# Side-chain swaps in a minibinder against a YlxR protein

The target was the YlxR domain-containing protein from Mycoplasmatota.

Target sequence: MNLMKMNEINSLKRKCIITNEIIEISKLIRFDYKKATNILKIDWNKNMNGRGAYFVPEKQNWEKIKKTRALNRIFKTNFTFELYLKLEPELEEKLWAKKHQD

Starting binder sequence: MKVTDVFEMLKEELGDKVELELFDNNKTIELRAKGVAVVFIKRSKRIYVSMAAYQNINGKKELRYYSLYFDKNTTEEEVKAWIRWLRGIVDAQ

Predicted structure:
């Protein structure tokens, strides 16, 4: 991979669905949605092949995603609030709970 | 505190007012009732609690979200007090 191609990959950017900031993908959390199976997951490794939505991983942004059901708007699907409740512990543990451990 | 301890406290306090399921090798509780959903999930050293419920706020019915966790410092008395609060929410639906 040449230097320009590597720089393009490292600078790949996406819009945060809440803040509308265009930021390097490495700083975002990706949701992956596969319409054919109606499966939505958090794509921690950014290697899934469904439709993507991204957000800056601050707790206030997740709170807005829940309150507005932003994923329903983005993916044009009527996800239940139980789906949001099930996603939350995974986000809490991996993003925000580790601030309490050295 | 184990998820199964919380499950038994939920059964005792809420009885047949709610649907309760325990699964995922006793790591997940789902609670459902009219206008109320709660998910309890054991991850790492905590039981994460995520709740959505309709409530009357200033004369308007609003969907409210609650997020908390139980850890090694959470007492049985505190969990039971929270469950009594939840019962009040369920009863108000």

All structures and binding outcomes described here were predicted by computation, and none was measured in an assay.

## Strands 2, 4 and 5 near target Leu85 and Lys86

The first mutant carried Met51Tyr. Of the two, the starting design and this mutant, the better predicted binder was by far the starting design. Binder Met51, on strand 4, had only grazed target Leu85, yet with tyrosine there the binder could not be placed reliably on the target. So slight a contact does not explain the loss, though the rigid ring may have disturbed the binder's own packing.

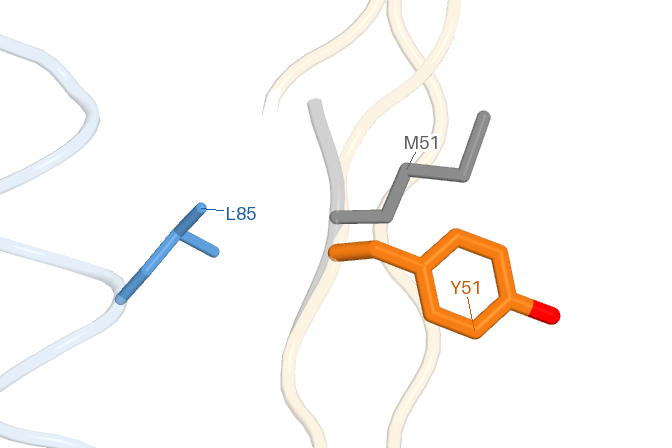
Met51Tyr is shown beside target Leu85, with the old side chain in gray, the new one in orange and the target residue in blue. These views use one predicted model apiece and draw its polar contacts as dashes; the text goes by what most predictions agree on, which may be fewer bonds.

Given Glu30Val, the binder was expected to bind better, and this mutant became the best design so far. On strand 2, the glutamate had formed a salt bridge with target Lys86, whereas valine rested against target Glu82. Removing a negative charge near Glu82 may have outweighed the loss of that bridge and of contacts made by binder Ala37, Arg43 and Ser67.

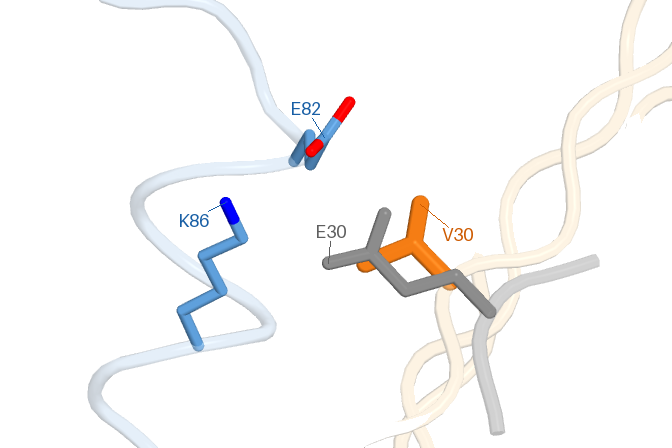
Glu30Val is shown with target Glu82 and Lys86.

The Tyr65Trp swap helped predicted binding and was kept. Binder Tyr65, on strand 5, had lain against target Lys66 and Leu85. Tryptophan held those contacts and also reached target Phe81 and Tyr84, so its larger ring probably covered this hydrophobic patch more fully. Elsewhere, binder Tyr54 met target Phe81, and binder Arg46 gained a hydrogen bond to target His100.

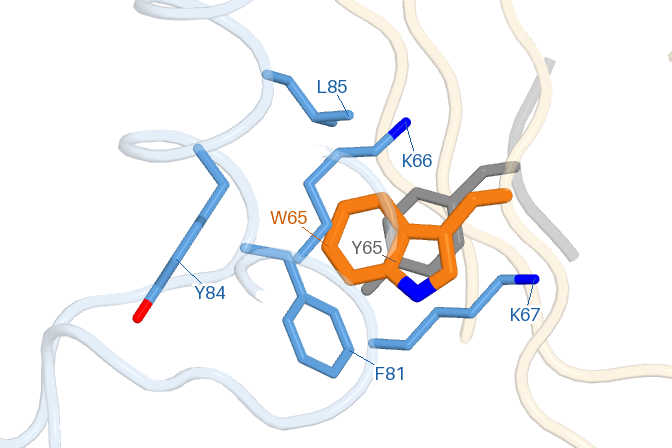
Tyr65Trp is shown with target Lys66, Lys67, Phe81, Tyr84 and Leu85.

## Along strand 4

The Ser50Leu form was modelled as gripping the target far less tightly than the best design so far. Binder Ser50 had touched target Leu85 and hydrogen-bonded to target Glu88, but leucine left no dependable model of the complex. The site probably had little room for a bulky side chain and may have needed the hydroxyl.

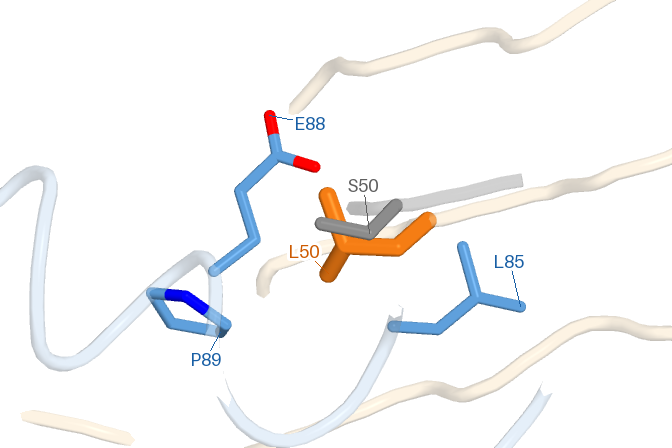
Ser50Leu is shown with target Leu85, Glu88 and Pro89.

Between the Tyr48Leu mutant and the best design so far, the predictions strongly preferred the latter. Binder Tyr48 had stretched across target Pro89, Glu92 and Glu93, while the mutant found no convincing bound position. Leucine is hydrophobic too, but presumably could not replace the ring's reach and flat face.

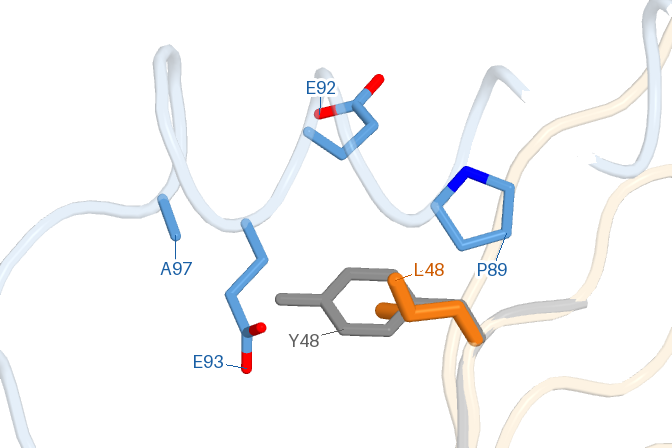
Tyr48Leu is shown overlaid on the earlier design's pose, with target Pro89, Glu92, Glu93 and Ala97.

With Tyr54Met, the binder was expected to bind worse, so tyrosine stayed. Its ring had rested on target Phe81, whereas methionine made no lasting contact, and binder Ala52 lost touch with Phe81 as well. A flexible chain seemed a poor substitute for a pairing of aromatic rings.

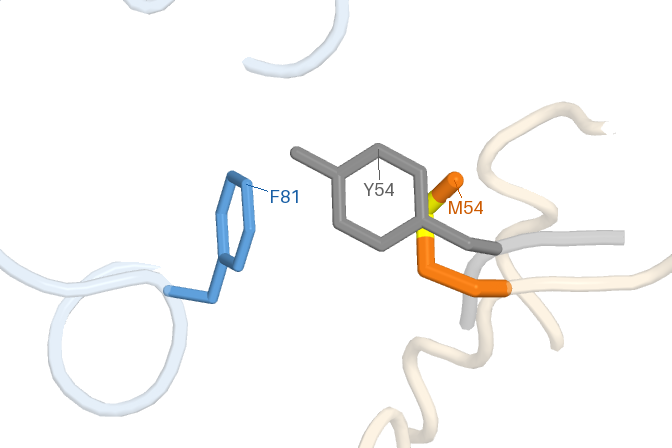
Tyr54Met is shown with target Phe81.

Together, Tyr54Leu and Ser67Asp hurt predicted binding severely. Binder Tyr54 had contacted target Phe81, and binder Ser67, on strand 5, had skimmed target Glu88 and Glu92. The mutant had no trustworthy placement. Losing the ring and setting a carboxylate beside glutamates were both plausible causes, but their effects could not be separated.

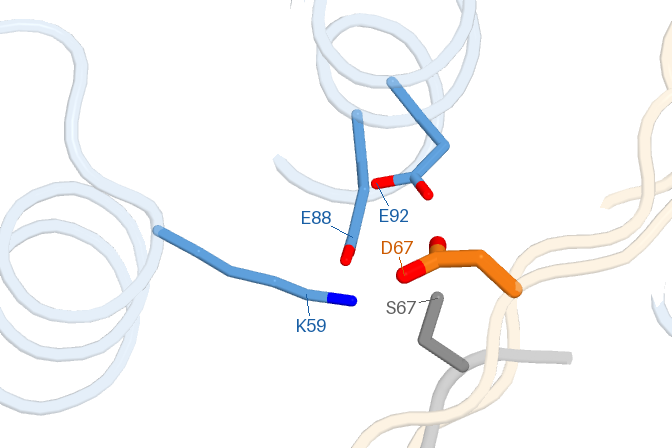
Ser67Asp is shown with target Lys59, Glu88 and Glu92.

The Arg46Val form was computed to hold the target much less tightly. Valine still touched target His100 but could not make arginine's hydrogen bond to it. Binder Ala52 also parted from target Phe81, although binder Ser67 regained a hydrogen bond to target Glu88. These shifts hardly explained so large a drop; arginine's positive charge may have suited the glutamate-rich surface nearby.

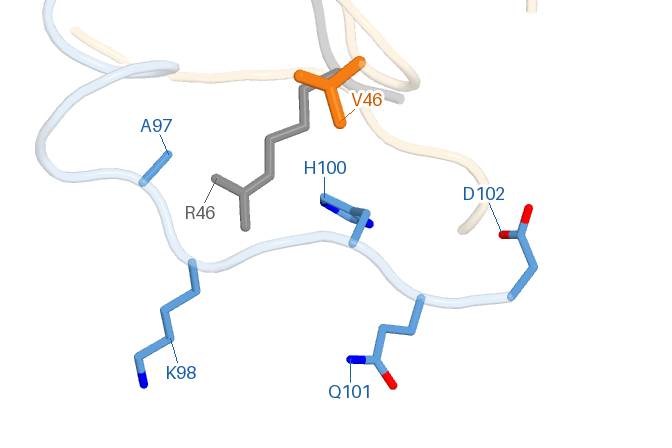
Arg46Val is shown with target Ala97, Lys98, His100, Gln101 and Asp102.

Of the Tyr54Phe mutant and the best design so far, neither was clearly the better predicted binder, and tyrosine was retained. Phenylalanine preserved the contact with target Phe81, suggesting that the ring mattered more than its hydroxyl. The hydrogen bond from binder Arg46 to target His100 disappeared at no evident cost.

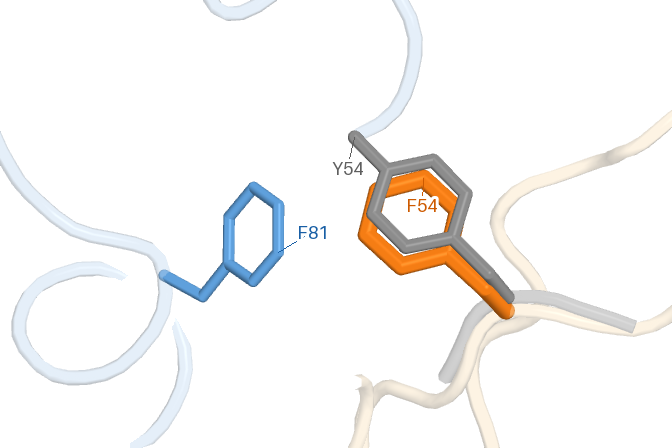
Tyr54Phe is shown with target Phe81.

## The sheet opposite target Glu82 to Glu93

Once given Phe23Ile, the binder was predicted to bind better, and the swap was carried forward. On strand 1, old and new side chains alike only brushed target Lys86. Binder Arg46 and Tyr54 lost their target contacts, and binder Arg43 came close to the like charge of target Lys94. The contacts did not account for the gain.

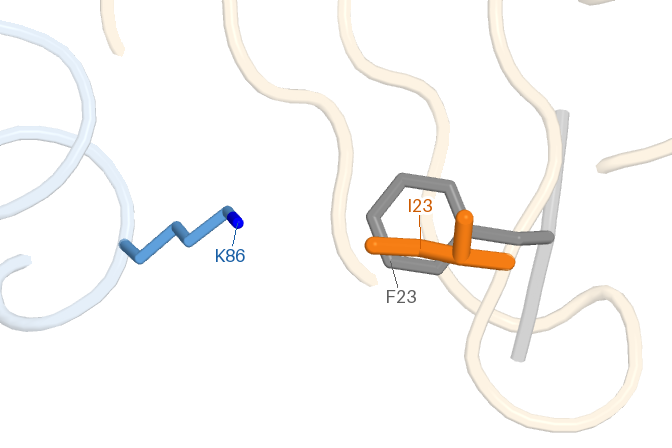
Phe23Ile is shown with target Lys86.

The paired swaps Arg43Tyr and Ser50Thr improved predicted binding, and both were kept. On strand 3, binder Tyr43 lay over target Pro89, Glu90 and Glu93 as arginine had, giving up a salt bridge to Glu93 but avoiding the like charge of target Lys94. Binder Thr50 hydrogen-bonded to the backbone of target Leu85, in place of serine's bond to target Glu88, and extended its packing to Pro89.

Meanwhile, binder Tyr48 replaced binder Ser44 as a hydrogen-bond partner of target Glu93, and binder Tyr54 returned to target Phe81. Less repulsion and closer packing may both have contributed, but neither swap was tested alone.

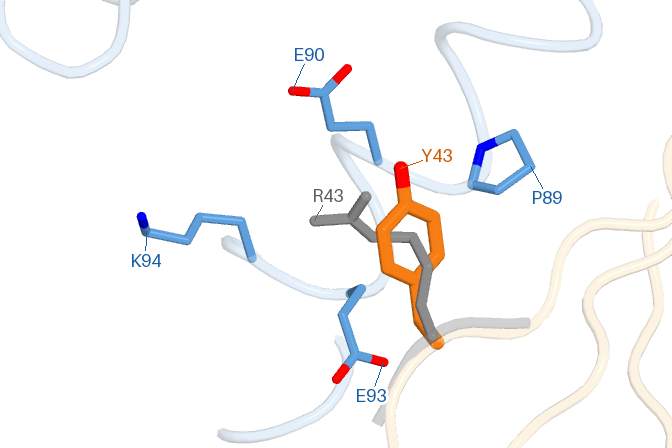
Arg43Tyr is shown with target Pro89, Glu90, Glu93 and Lys94.

The Arg32Lys form gripped the target about as tightly in the model as the best design so far, and arginine remained. Either residue on strand 2 formed a salt bridge with target Glu82, so the positive charge seemed to matter more than the group carrying it.

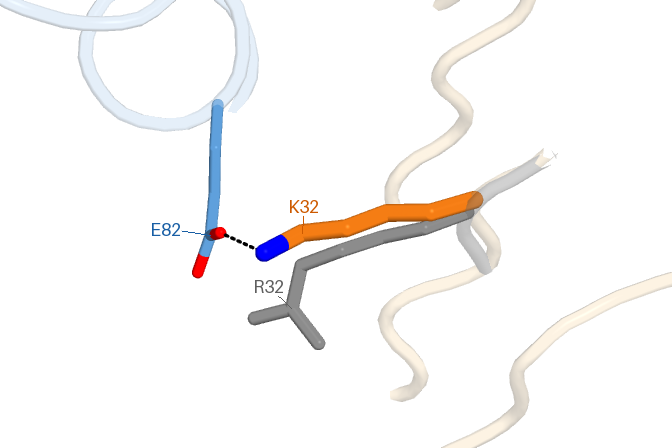
Arg32Lys is shown with target Glu82.

## Around target Pro89 and Phe81

When the mutant with Ile41Val and Tyr48Asn was compared with the best design so far, the mutant was much the weaker predicted binder. On strand 3, binder Val41 still touched target Pro89 but no longer reached target Lys86. Binder Asn48 kept the hydrogen bond to target Glu93 but lost target Glu92. Both swaps shortened side chains, and new polar contacts from binder Arg46 and Ser67 apparently did not repay the lost packing.

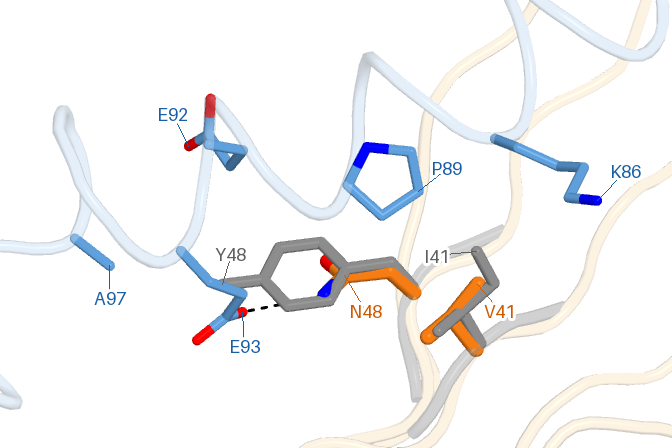
Tyr48Asn and Ile41Val are shown with target Lys86, Pro89, Glu92, Glu93 and Ala97.

Given Tyr48Gln alone, the binder was expected to bind far worse. Glutamine likewise touched target Pro89 and hydrogen-bonded to target Glu93 while missing Glu92. Binder Ile41 and Tyr43 lost packing against target Lys86 and Glu90, respectively, though Tyr43 and binder Arg46 gained polar contacts. Keeping tyrosine's hydrogen bond without its ring appeared insufficient.

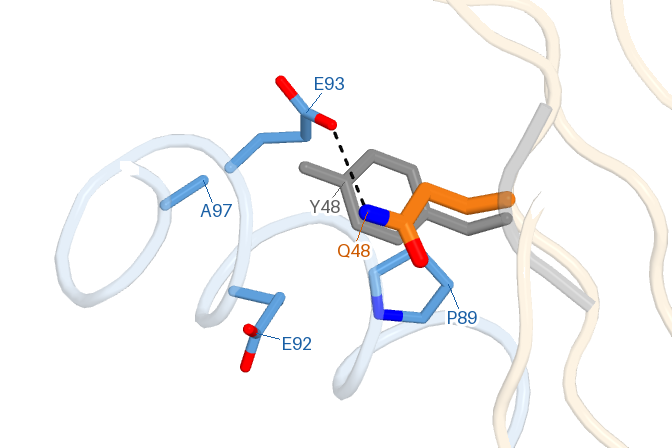
Tyr48Gln is shown with target Pro89, Glu92, Glu93 and Ala97.

The combination of Ala37Met and Thr50His greatly harmed predicted binding. On strand 3, alanine had scarcely reached target Leu85, whereas methionine met target Phe81, Glu82 and Leu85. Binder His50 hydrogen-bonded to target Glu88 but lost threonine's packing and backbone bond with Leu85. Crowding at position 50 would agree with Ser50Leu, although the methionine could also have been responsible.

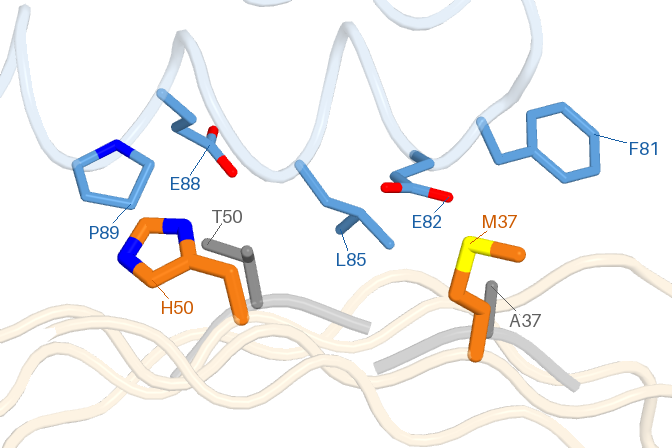
Thr50His and Ala37Met are shown with target Phe81, Glu82, Leu85, Glu88 and Pro89.

The Tyr48Ile form had a weaker predicted grip than the best design so far. Isoleucine touched only target Pro89, giving up Glu92 and Glu93, and neighboring contacts shifted as they had with glutamine. This again pointed to the value of a broad ring, though the contacts did not reveal why isoleucine cost less than leucine or glutamine.

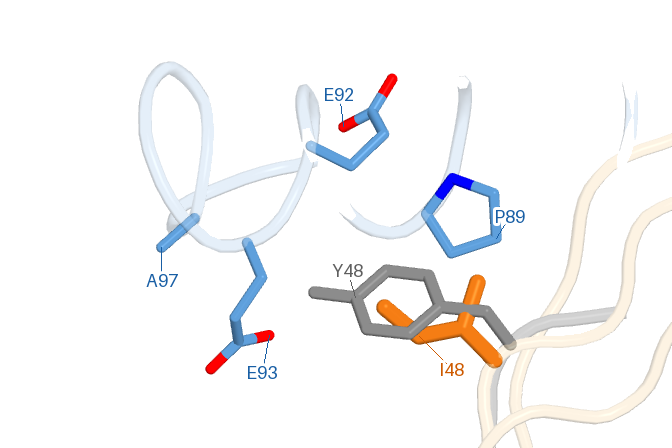
Tyr48Ile is shown with target Pro89, Glu92, Glu93 and Ala97.

Of the best design so far and the mutant carrying Tyr43His and Trp65Asp, the former was predicted to bind far better. Binder His43 kept target Pro89 and Glu93 but lost Glu90. Binder Asp65 traded tryptophan's hydrophobic contacts for a salt bridge to target Lys66 and sat near the like charge of target Glu63, while binder Tyr54 left target Phe81. Uncovering the hydrophobic patch was a plausible cause, but the histidine's share was unknown.

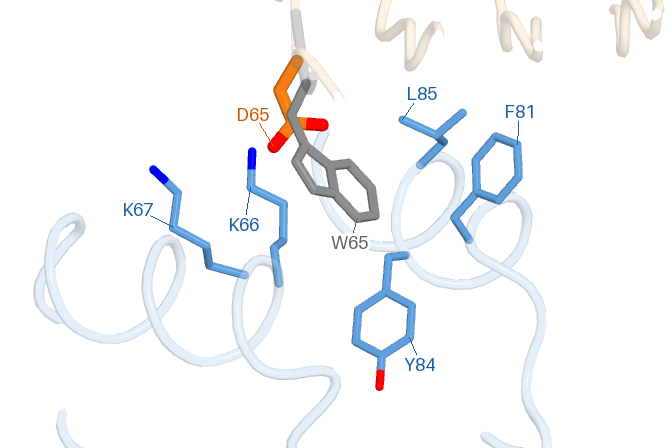
Trp65Asp is shown with target Lys66, Lys67, Phe81, Tyr84 and Leu85.

## The whole interface

The best design overall carried Phe23Ile, Glu30Val, Arg43Tyr, Ser50Thr and Tyr65Trp. It was predicted to bind far better than the starting design, with a confidently modelled interface.

Final binder sequence: MKVTDVFEMLKEELGDKVELELIDNNKTIVLRAKGVAVVFIKYSKRIYVTMAAYQNINGKKELRWYSLYFDKNTTEEEVKAWIRWLRGIVDAQ

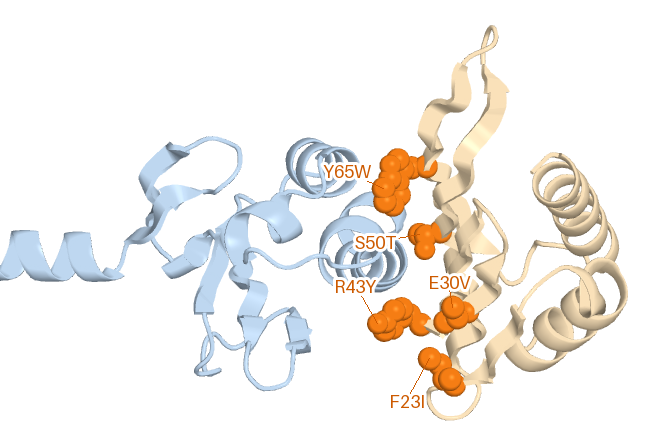
The final complex is shown with the target in pale blue, the binder in pale orange and the side chains that differ from the start as orange spheres.

The predictions favored a sheet that laid aromatic rings over the target's helices. Binder Trp65 covered target Lys66, Phe81, Tyr84 and Leu85, and tyrosine or phenylalanine at binder position 54 joined binder Ala52 and Leu63 around Phe81. Binder Tyr48 spanned target Pro89, Glu92 and Glu93 and outperformed every replacement tried. Binder Tyr43 and the small, hydroxyl-bearing Thr50 were favored as a pair, while binder Val39 and Ile41 supplied aliphatic packing along target Leu85, Lys86 and Pro89. Near target Glu82, the models preferred valine to glutamate at binder position 30 and accepted arginine or lysine at 32.

They also favored binder Ile23, Arg46 and Met51, for reasons the contacts left unclear. They disfavored bulk at binder position 50, loss of the ring at 48 or 54 and, on the evidence of paired swaps only, aspartate at 65 or 67 near the target's glutamates.